Biochemist: The target is the tRNA-binding domain of the phenylalanine--tRNA ligase beta subunit from Bdellovibrio bacteriovorus.
Target sequence: AKDFNHVVIGHILEKDKHPNADKLSLCRVSTGEGVVHQIVCGAQNHKAGDRVIVALPGAVLPGNFAIKKSAVRGVDSAGMLCSLKELGLATESEGIAILPADAPVGKAYA
Starting binder sequence: MSLRERFKEALDRFLDGDSENPREELRELFQLMSRLMSSEQMRFAKSIIEDDPDTFINIMLQARANFDAEDEEEDNN

Structure prediction before any mutation:
């Protein structure tokens, strides 16, 4: 079925340390079709090459929690990398969700 | 100082990463959030911080982004 939500499978192309915040990383995340998003993330369990769940601006997560573009210490962030618990799909999680390597980049995740 | 501004300042201090008491700072942030958010939002946020404090940072960053967007909408009206 067609899904208009803004939660999609992404592919981390690059991960760097945030230049102005030691607890954060700066990720460049592909959602397919040549579209790459810059996303700031506080989780530590991901690396370049991982398939992840991206909530893009316009997404509304459990708890009526809207996702918006932001600037974090002068660095733009166009979304959030999600854990399964944040999506309401698990009762426990450790860091953000890491999907199988064959997860279809750009496809809606839930 | 407004409650939103207190939250933003507390988050900035937490992000600096030089605190000797990071758990106490997370508790302060949680208390400020509980005064700013609905009961439904807080039940969800509480479950995240108890299990995975690293992803809770992402929730705090998004809360700040939402407060900033609301402030900009007020300024444009």
């Amino acid at each position: 079925a067609k899904d208009f939500n803004h939660v999609v499978i992404g592919h981390i192309l690059e991960k760097d340390k945030h230049p102005n915040a030691d607890k954060l990383s700066l990720c460049r995340v592909s959602t397919g079709e040549g579209v790459v998003h810059q996303i700031v993330c506080g989780a530590q369990n991901h690396k370049a090459g991982d398939r992840v769940i991206v909530a893009l601006p316009g997404a509304v997560l459990p708890g009526n929690f809207a996702i918006k573009k932001s600037a974090v210490r002068g660095v733009d962030s166009a979304g959030m990398l999600c854990s399964l618990k944040e999506l309401g799909l698990a009762t426990e999680s450790e860091g953000i969700a890491i999907l199988p390597a064959d997860a279809p980049v750009g496809k809606a995740y839930a | 100082m407004s409650l939103r501004e207190r939250f933003k300042e507390a988050l900035d201090r937490f992000l600096d990463g030089d605190s000797e008491n990071p758990r106490e700072e997370l508790r302060e942030l949680f208390q400020l959030m509980s005064r700013l958010m609905s009961s439904e939002q807080m039940r969800f946020a509480k479950s995240i911080i108890e299990d995975d404090p690293d992803t809770f940072i992402n929730i705090m960053l998004q809360a700040r982004a939402n407060f900033d967007a609301e402030d900009e909408e007020e300024d444009n009206n």
Every structure and ranking here is computed: a structure prediction model's interface score, not a laboratory measurement, decides how each mutant fares. The first mutant is E40N + F44Y + N58L. On the binder's third helix, E40 only grazes the target's G63, while F44 lies against P62 and E86. N58, on the fourth helix, hydrogen-bonds to the backbone of G42 and touches M80. What happens?

Structural biologist: It ranks lower than the parent sequence, which stays in place. The model cannot place the new side chains with confidence, so there are no new contacts to read. One likely factor is that L58 has no polar group to replace N58's hydrogen bond to G42.

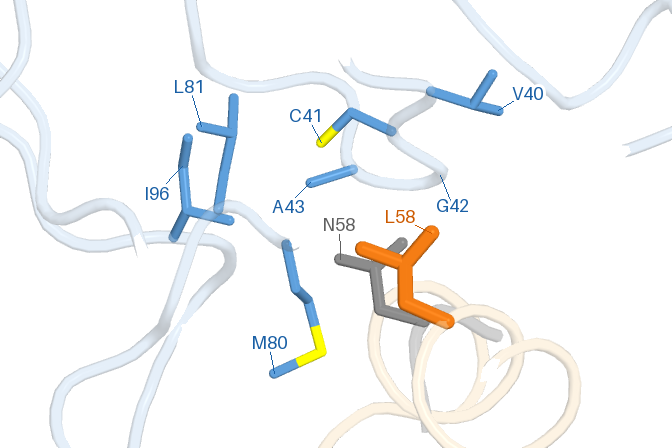
N58L beside the target's G42 and M80, with the old side chain gray, the new one orange and target residues blue. Dashes in these pictures mark polar contacts in a single prediction; the text goes by what most predictions agree on, which may be fewer bonds.

Biochemist: Next is F44W + N58F + A65L. F44 and N58 have the contacts just described, and A65, also on helix 4, makes only slight contact with K68, K69 and S70.

Structural biologist: This mutant underperforms in silico, and the parent sequence is kept. Again the new side chains have no reliable placement. F58, like leucine, is nonpolar and cannot renew the side-chain hydrogen bond to G42, though the bulkier W44 and L65 may matter too.

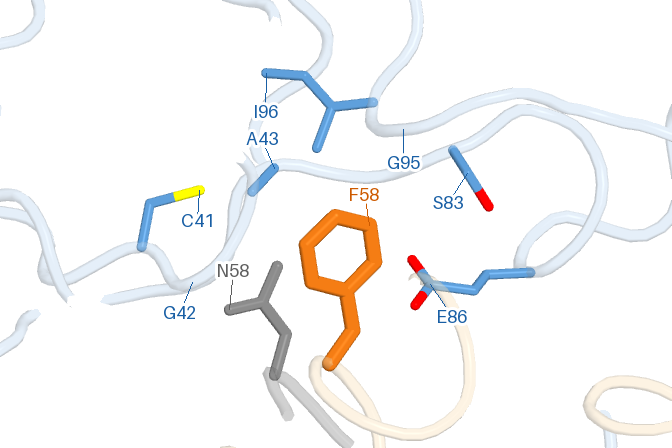
N58F beside the target's C41, G42 and A43.

Biochemist: And F44L + N58D + Q62S? Q62, on helix 4, lies along F65, I67 and M80 and hydrogen-bonds to the backbone of K68.

Structural biologist: The complex is predicted to be strongly destabilized, so none of these edits is kept. The contacts are too uncertain to explain why. Serine is much shorter than glutamine, so S62 probably covers less of that surface, but the result can't be pinned on one edit.

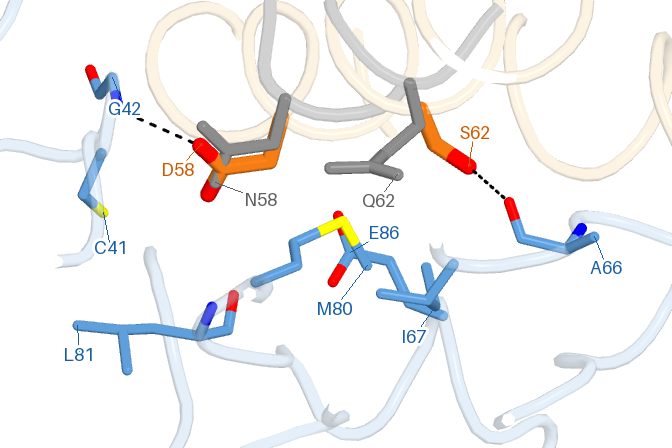
N58D and Q62S near the target's G42, I67 and M80.

Biochemist: Then D52T + N58L + I59L. D52 sits in a loop, against E94 and hydrogen-bonded to the backbone of G95. I59, on helix 4, touches F65, M80 and E86.

Structural biologist: The modelled interface deteriorates, and the parent sequence stands. Its details can't be read confidently. N58L once more removes the polar group facing G42, which may contribute; the shares of D52T and I59L are unknown.

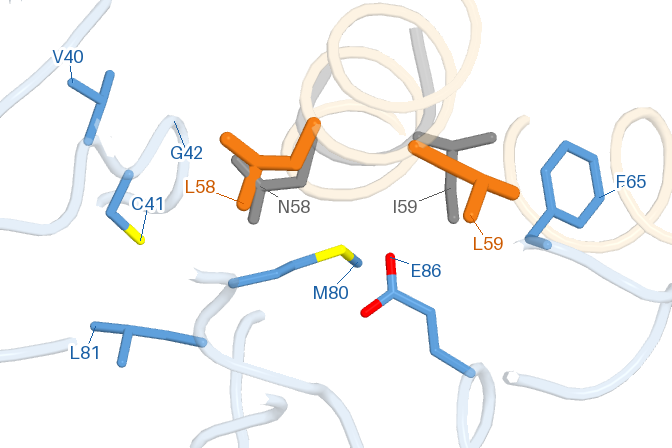
N58L and I59L near the target's G42, F65 and M80.

Biochemist: G17A + S19G + A63V moves to new positions. G17 and S19 lie in the loop after helix 1; G17 only brushes K23, and S19 has no steady contact. A63, on helix 4, lightly touches F65.

Structural biologist: This one outperforms the parent sequence, so all three edits are carried forward. A17 and G19 now hydrogen-bond to K23 through their own backbones, and V63 rests against F65. L15 also gains R73, although F14 loses K23, and M37 and Q62 lose F65. Valine's larger nonpolar side chain probably suits the aromatic F65 better than alanine's.

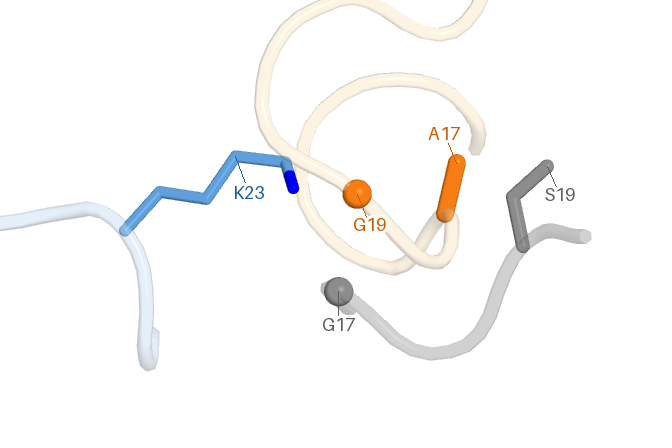
G17A and S19G beside the target's K23.

Biochemist: On that new parent, consider Q41T + F44Y + D54S. Q41, on helix 3, touches F65. F44 now contacts F65 as well as P62 and E86. D54, at the start of helix 4, skims G42 and A43.

Structural biologist: It is predicted to bind more tightly, and all three edits join the parent sequence. T41 hydrogen-bonds to the backbone of G63. Y44 keeps its neighbors, adds G63 and hydrogen-bonds to the backbone of E86. S54 still makes only slight contact. Elsewhere, D51 gains E92 and the backbone of S93. Tyrosine probably helps by staying aromatic while adding a polar hydroxyl. F44Y also appeared in the first mutant, so its companions there may have been the trouble.

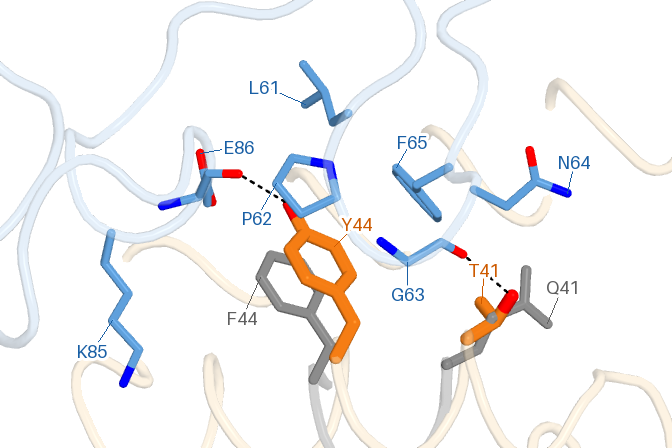
F44Y and Q41T around the target's P62, G63, F65 and E86.

Biochemist: Now L15I + I57H + L61F. L15, on helix 1, touches L24 and R73. On helix 4, I57 meets K23, L24 and G42, and L61 meets L24 and V72.

Structural biologist: The mutant ranks lower, and the parent sequence remains. I15 loses L24, and H57 keeps L24 but loses K23 and G42. F61 holds both of its partners. The reduced nonpolar contact around L24 is a plausible cause.

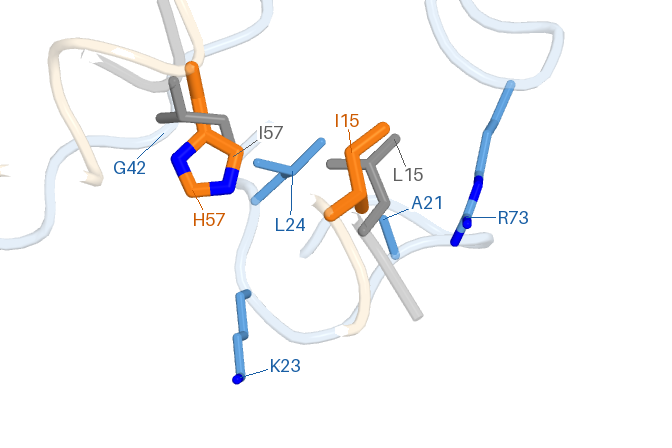
L15I and I57H near the target's K23, L24, G42 and R73.

Biochemist: What about T41I + I48V + V63N? T41 hydrogen-bonds to the backbone of G63, I48 on helix 3 covers K85 and E86, and V63 touches F65.

Structural biologist: It is predicted to bind much more weakly, so the edits are dropped. I41 just grazes G63 and F65, V48 just grazes K85, and N63 still reaches F65. Y44 also loses P62, G63 and F65. Isoleucine has no polar group to replace T41's hydrogen bond, which may be part of the loss.

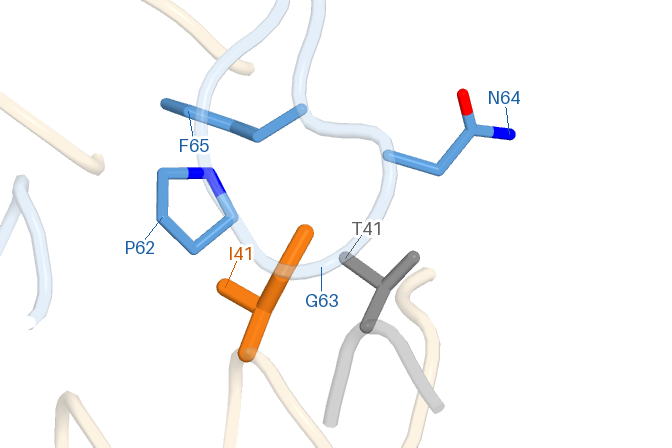
T41I beside the target's G63 and F65.

Biochemist: S47T + D52T + A65P comes next. S47, on helix 3, uses its backbone to hydrogen-bond to K85. D52 hydrogen-bonds to S93 and the backbone of G95 and touches E94. A65 touches S70.

Structural biologist: The modelled interface deteriorates sharply, leaving the parent sequence unchanged. T47 loses its hydrogen bond. T52 touches K85 and S93 but gives up E94 and G95. P65 keeps S70 and adds K68, yet proline generally fits poorly within a helix, a likely liability here.

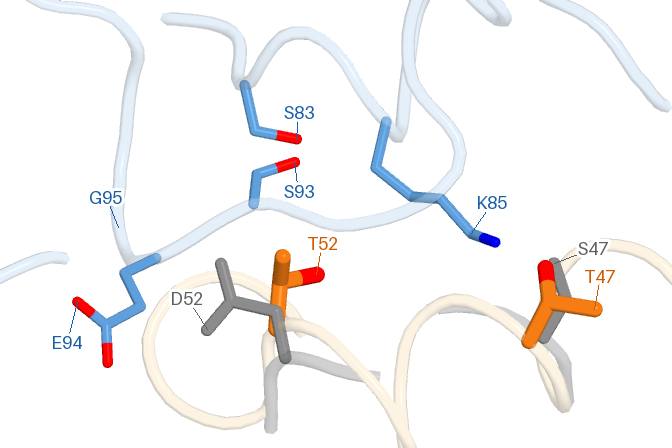
D52T and S47T near the target's K85, S93, E94 and G95.

Biochemist: How does I48K + N58E + A65S compare? The old residues touch K85 and E86, G42 and M80, and S70, respectively.

Structural biologist: It ranks far lower and is not adopted. K48 hydrogen-bonds to S83 and S93, E58 keeps the bond to G42's backbone and touches C41, and S65 hydrogen-bonds to S70. So new polar contacts don't guarantee a gain. K48 probably suffers from sitting beside the like-charged K85; D51 and D52 also lose contacts with S93.

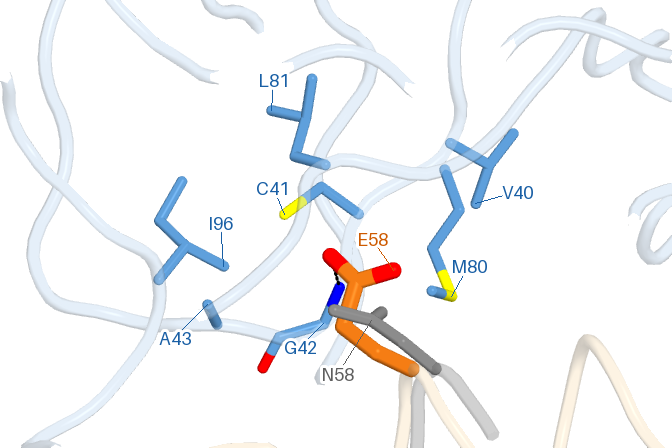
N58E near the target's C41, G42 and A43.

Biochemist: Then L15Q + D51M + V63G. L15 meets L24 and R73, and V63 meets F65. D51, at the end of helix 3, touches K85 and E92 and hydrogen-bonds to the backbone of S93.

Structural biologist: The complex is predicted to be heavily destabilized, and the parent sequence stays. No trustworthy new contacts emerge. Methionine lacks the negative charge that suits K85, a possible factor among three.

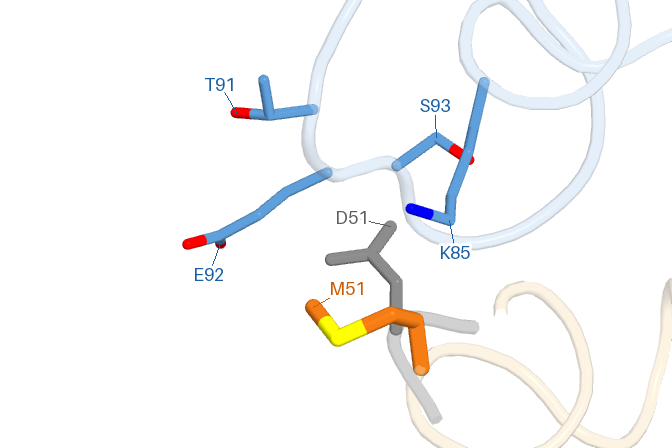
D51M near the target's K85, E92 and S93.

Biochemist: L15E + I57E + L61Q puts polar or charged side chains at three nonpolar positions, which together touch K23, L24, G42, V72 and R73.

Structural biologist: This mutant underperforms the parent sequence by a wide margin and is set aside. E15 gains a salt bridge with R73 but loses L24. E57 keeps only L24, and Q61 only V72. These side chains probably suit nonpolar L24 and V72 poorly, and the salt bridge does not rescue the mutant.

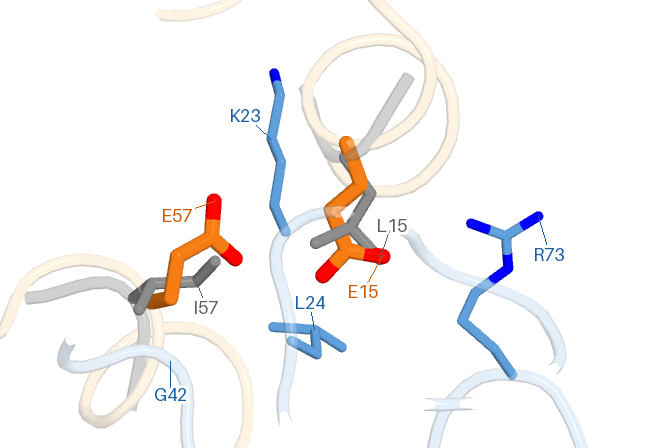
I57E and L15E near the target's K23, L24, G42 and R73.

Biochemist: And L15A + I48V + Q62M? L15 touches L24 and R73, I48 touches K85 and E86, and Q62 spans F65, I67 and M80 while bonding to K68's backbone.

Structural biologist: Predicted binding is far weaker, so the parent sequence holds. A15 loses L24, and V48 loses K85. M62 keeps its nonpolar neighbors and touches K68, but the hydrogen bond is gone. Smaller side chains at 15 and 48 probably leave less contact.

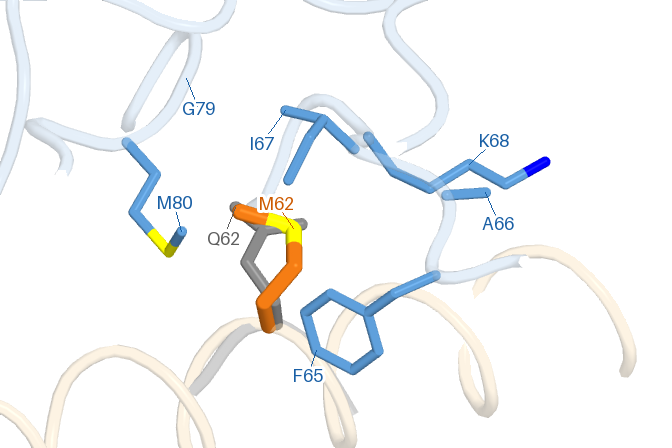
Q62M along the target's F65, I67, K68 and M80.

Biochemist: Take S47G + T55R + N58D. S47 bonds to K85 through its backbone. T55, on helix 4, hydrogen-bonds to E86 and touches G95 and I96. N58 bonds to G42's backbone and touches M80.

Structural biologist: The mutant ranks higher, and all three edits enter the parent sequence. G47 keeps its backbone bond. R55 forms a salt bridge with E86 and hydrogen-bonds to the backbone of L81, while D58 hydrogen-bonds to the backbones of G42 and A43. Some contacts disappear, including D58's with M80. R55's opposite charge to E86 is a likely benefit, though no mutant isolates it.

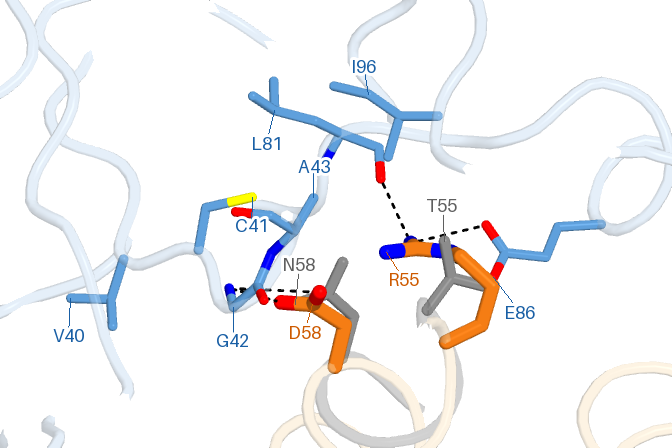
T55R and N58D near the target's G42, A43, L81 and E86.

Biochemist: With those in place, try E40V + T41N + L61S. E40 now rests on G63, T41 bonds to G63's backbone, and L61 covers L24 and V72.

Structural biologist: The modelled interface becomes much worse, and the edits are rejected. V40 keeps G63. N41 pairs with G63 backbone to backbone and touches F65, but its side-chain bond is lost. S61 merely skims S70 and V72. D12 also loses its contacts with R73. Small, polar serine is probably a poor replacement for leucine near L24.

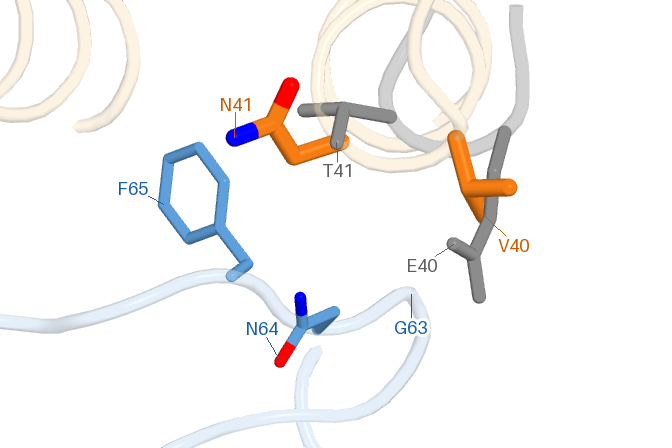
T41N and E40V beside the target's G63 and F65.

Biochemist: Finally, T41I + R55F + L61I. T41 bonds to G63, R55 to E86 and L81, and L61 touches L24 and V72.

Structural biologist: It is predicted to destabilize the complex severely, so the parent sequence is retained. I41 touches F65 without the bond to G63, and I61 loses L24. F55 spreads across M80, C82, I96 and others, but cannot form a salt bridge with E86. That lost charge pairing may outweigh the broader contact.

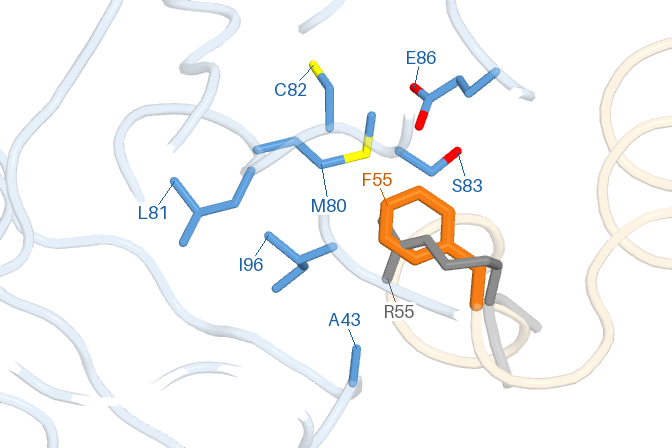
R55F near the target's M80, C82, E86 and I96.

Biochemist: Which sequence is best overall?

Structural biologist: The parent sequence from the S47G + T55R + N58D mutant, which also carries G17A + S19G + A63V and Q41T + F44Y + D54S. It ranks far higher than the starting design.
Best sequence: MSLRERFKEALDRFLDADGENPREELRELFQLMSRLMSSETMRYAKGIIEDDPSRFIDIMLQVRANFDAEDEEEDNN

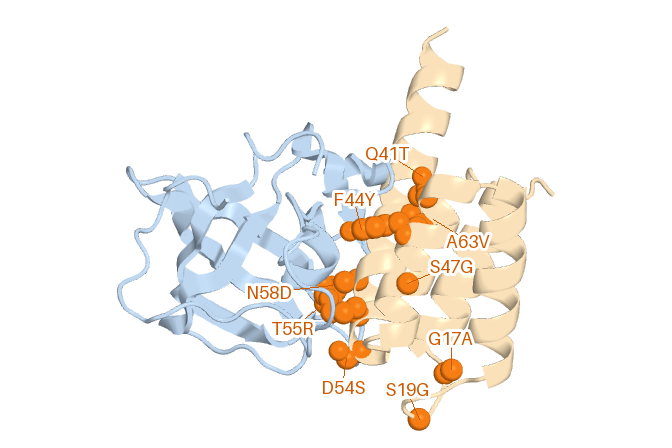
The whole final complex, with the target pale blue, the binder pale orange and the side chains changed from the start as orange spheres.

Biochemist: What, then, does this target want from a binder?

Structural biologist: The predictions favor nonpolar side chains at 15, 57 and 61 around the target's L24 and V72. Leucine at 15 and 61 outlasts every replacement tried, including isoleucine, so shape may matter as well as polarity. Isoleucine at 48 likewise outlasts valine and lysine beside K85 and E86.

Around F65, they favor tyrosine at 44, valine at 63 and glutamine at 62, with threonine at 41 bonding to G63. Near E86, arginine at 55 is favored over threonine and phenylalanine. Aspartates at 12 and 16 pair with R73, and D51 and D52 serve the K85 and S93–G95 side; replacing either of the latter accompanies a lower ranking.

Position 58 favors a compact polar residue facing G42. Aspartate is in the best design, but it also appears in a poor mutant, so its neighbors matter; leucine, phenylalanine and glutamate all appear only in lower-ranking mutants. In the 17–19 loop, alanine and glycine accompany backbone bonds to K23.

The things to avoid are polar replacements near L24, positive charge beside K85, and proline within helix 4. Because the edits were tested in threes, each of these lessons is a lead rather than an isolated effect.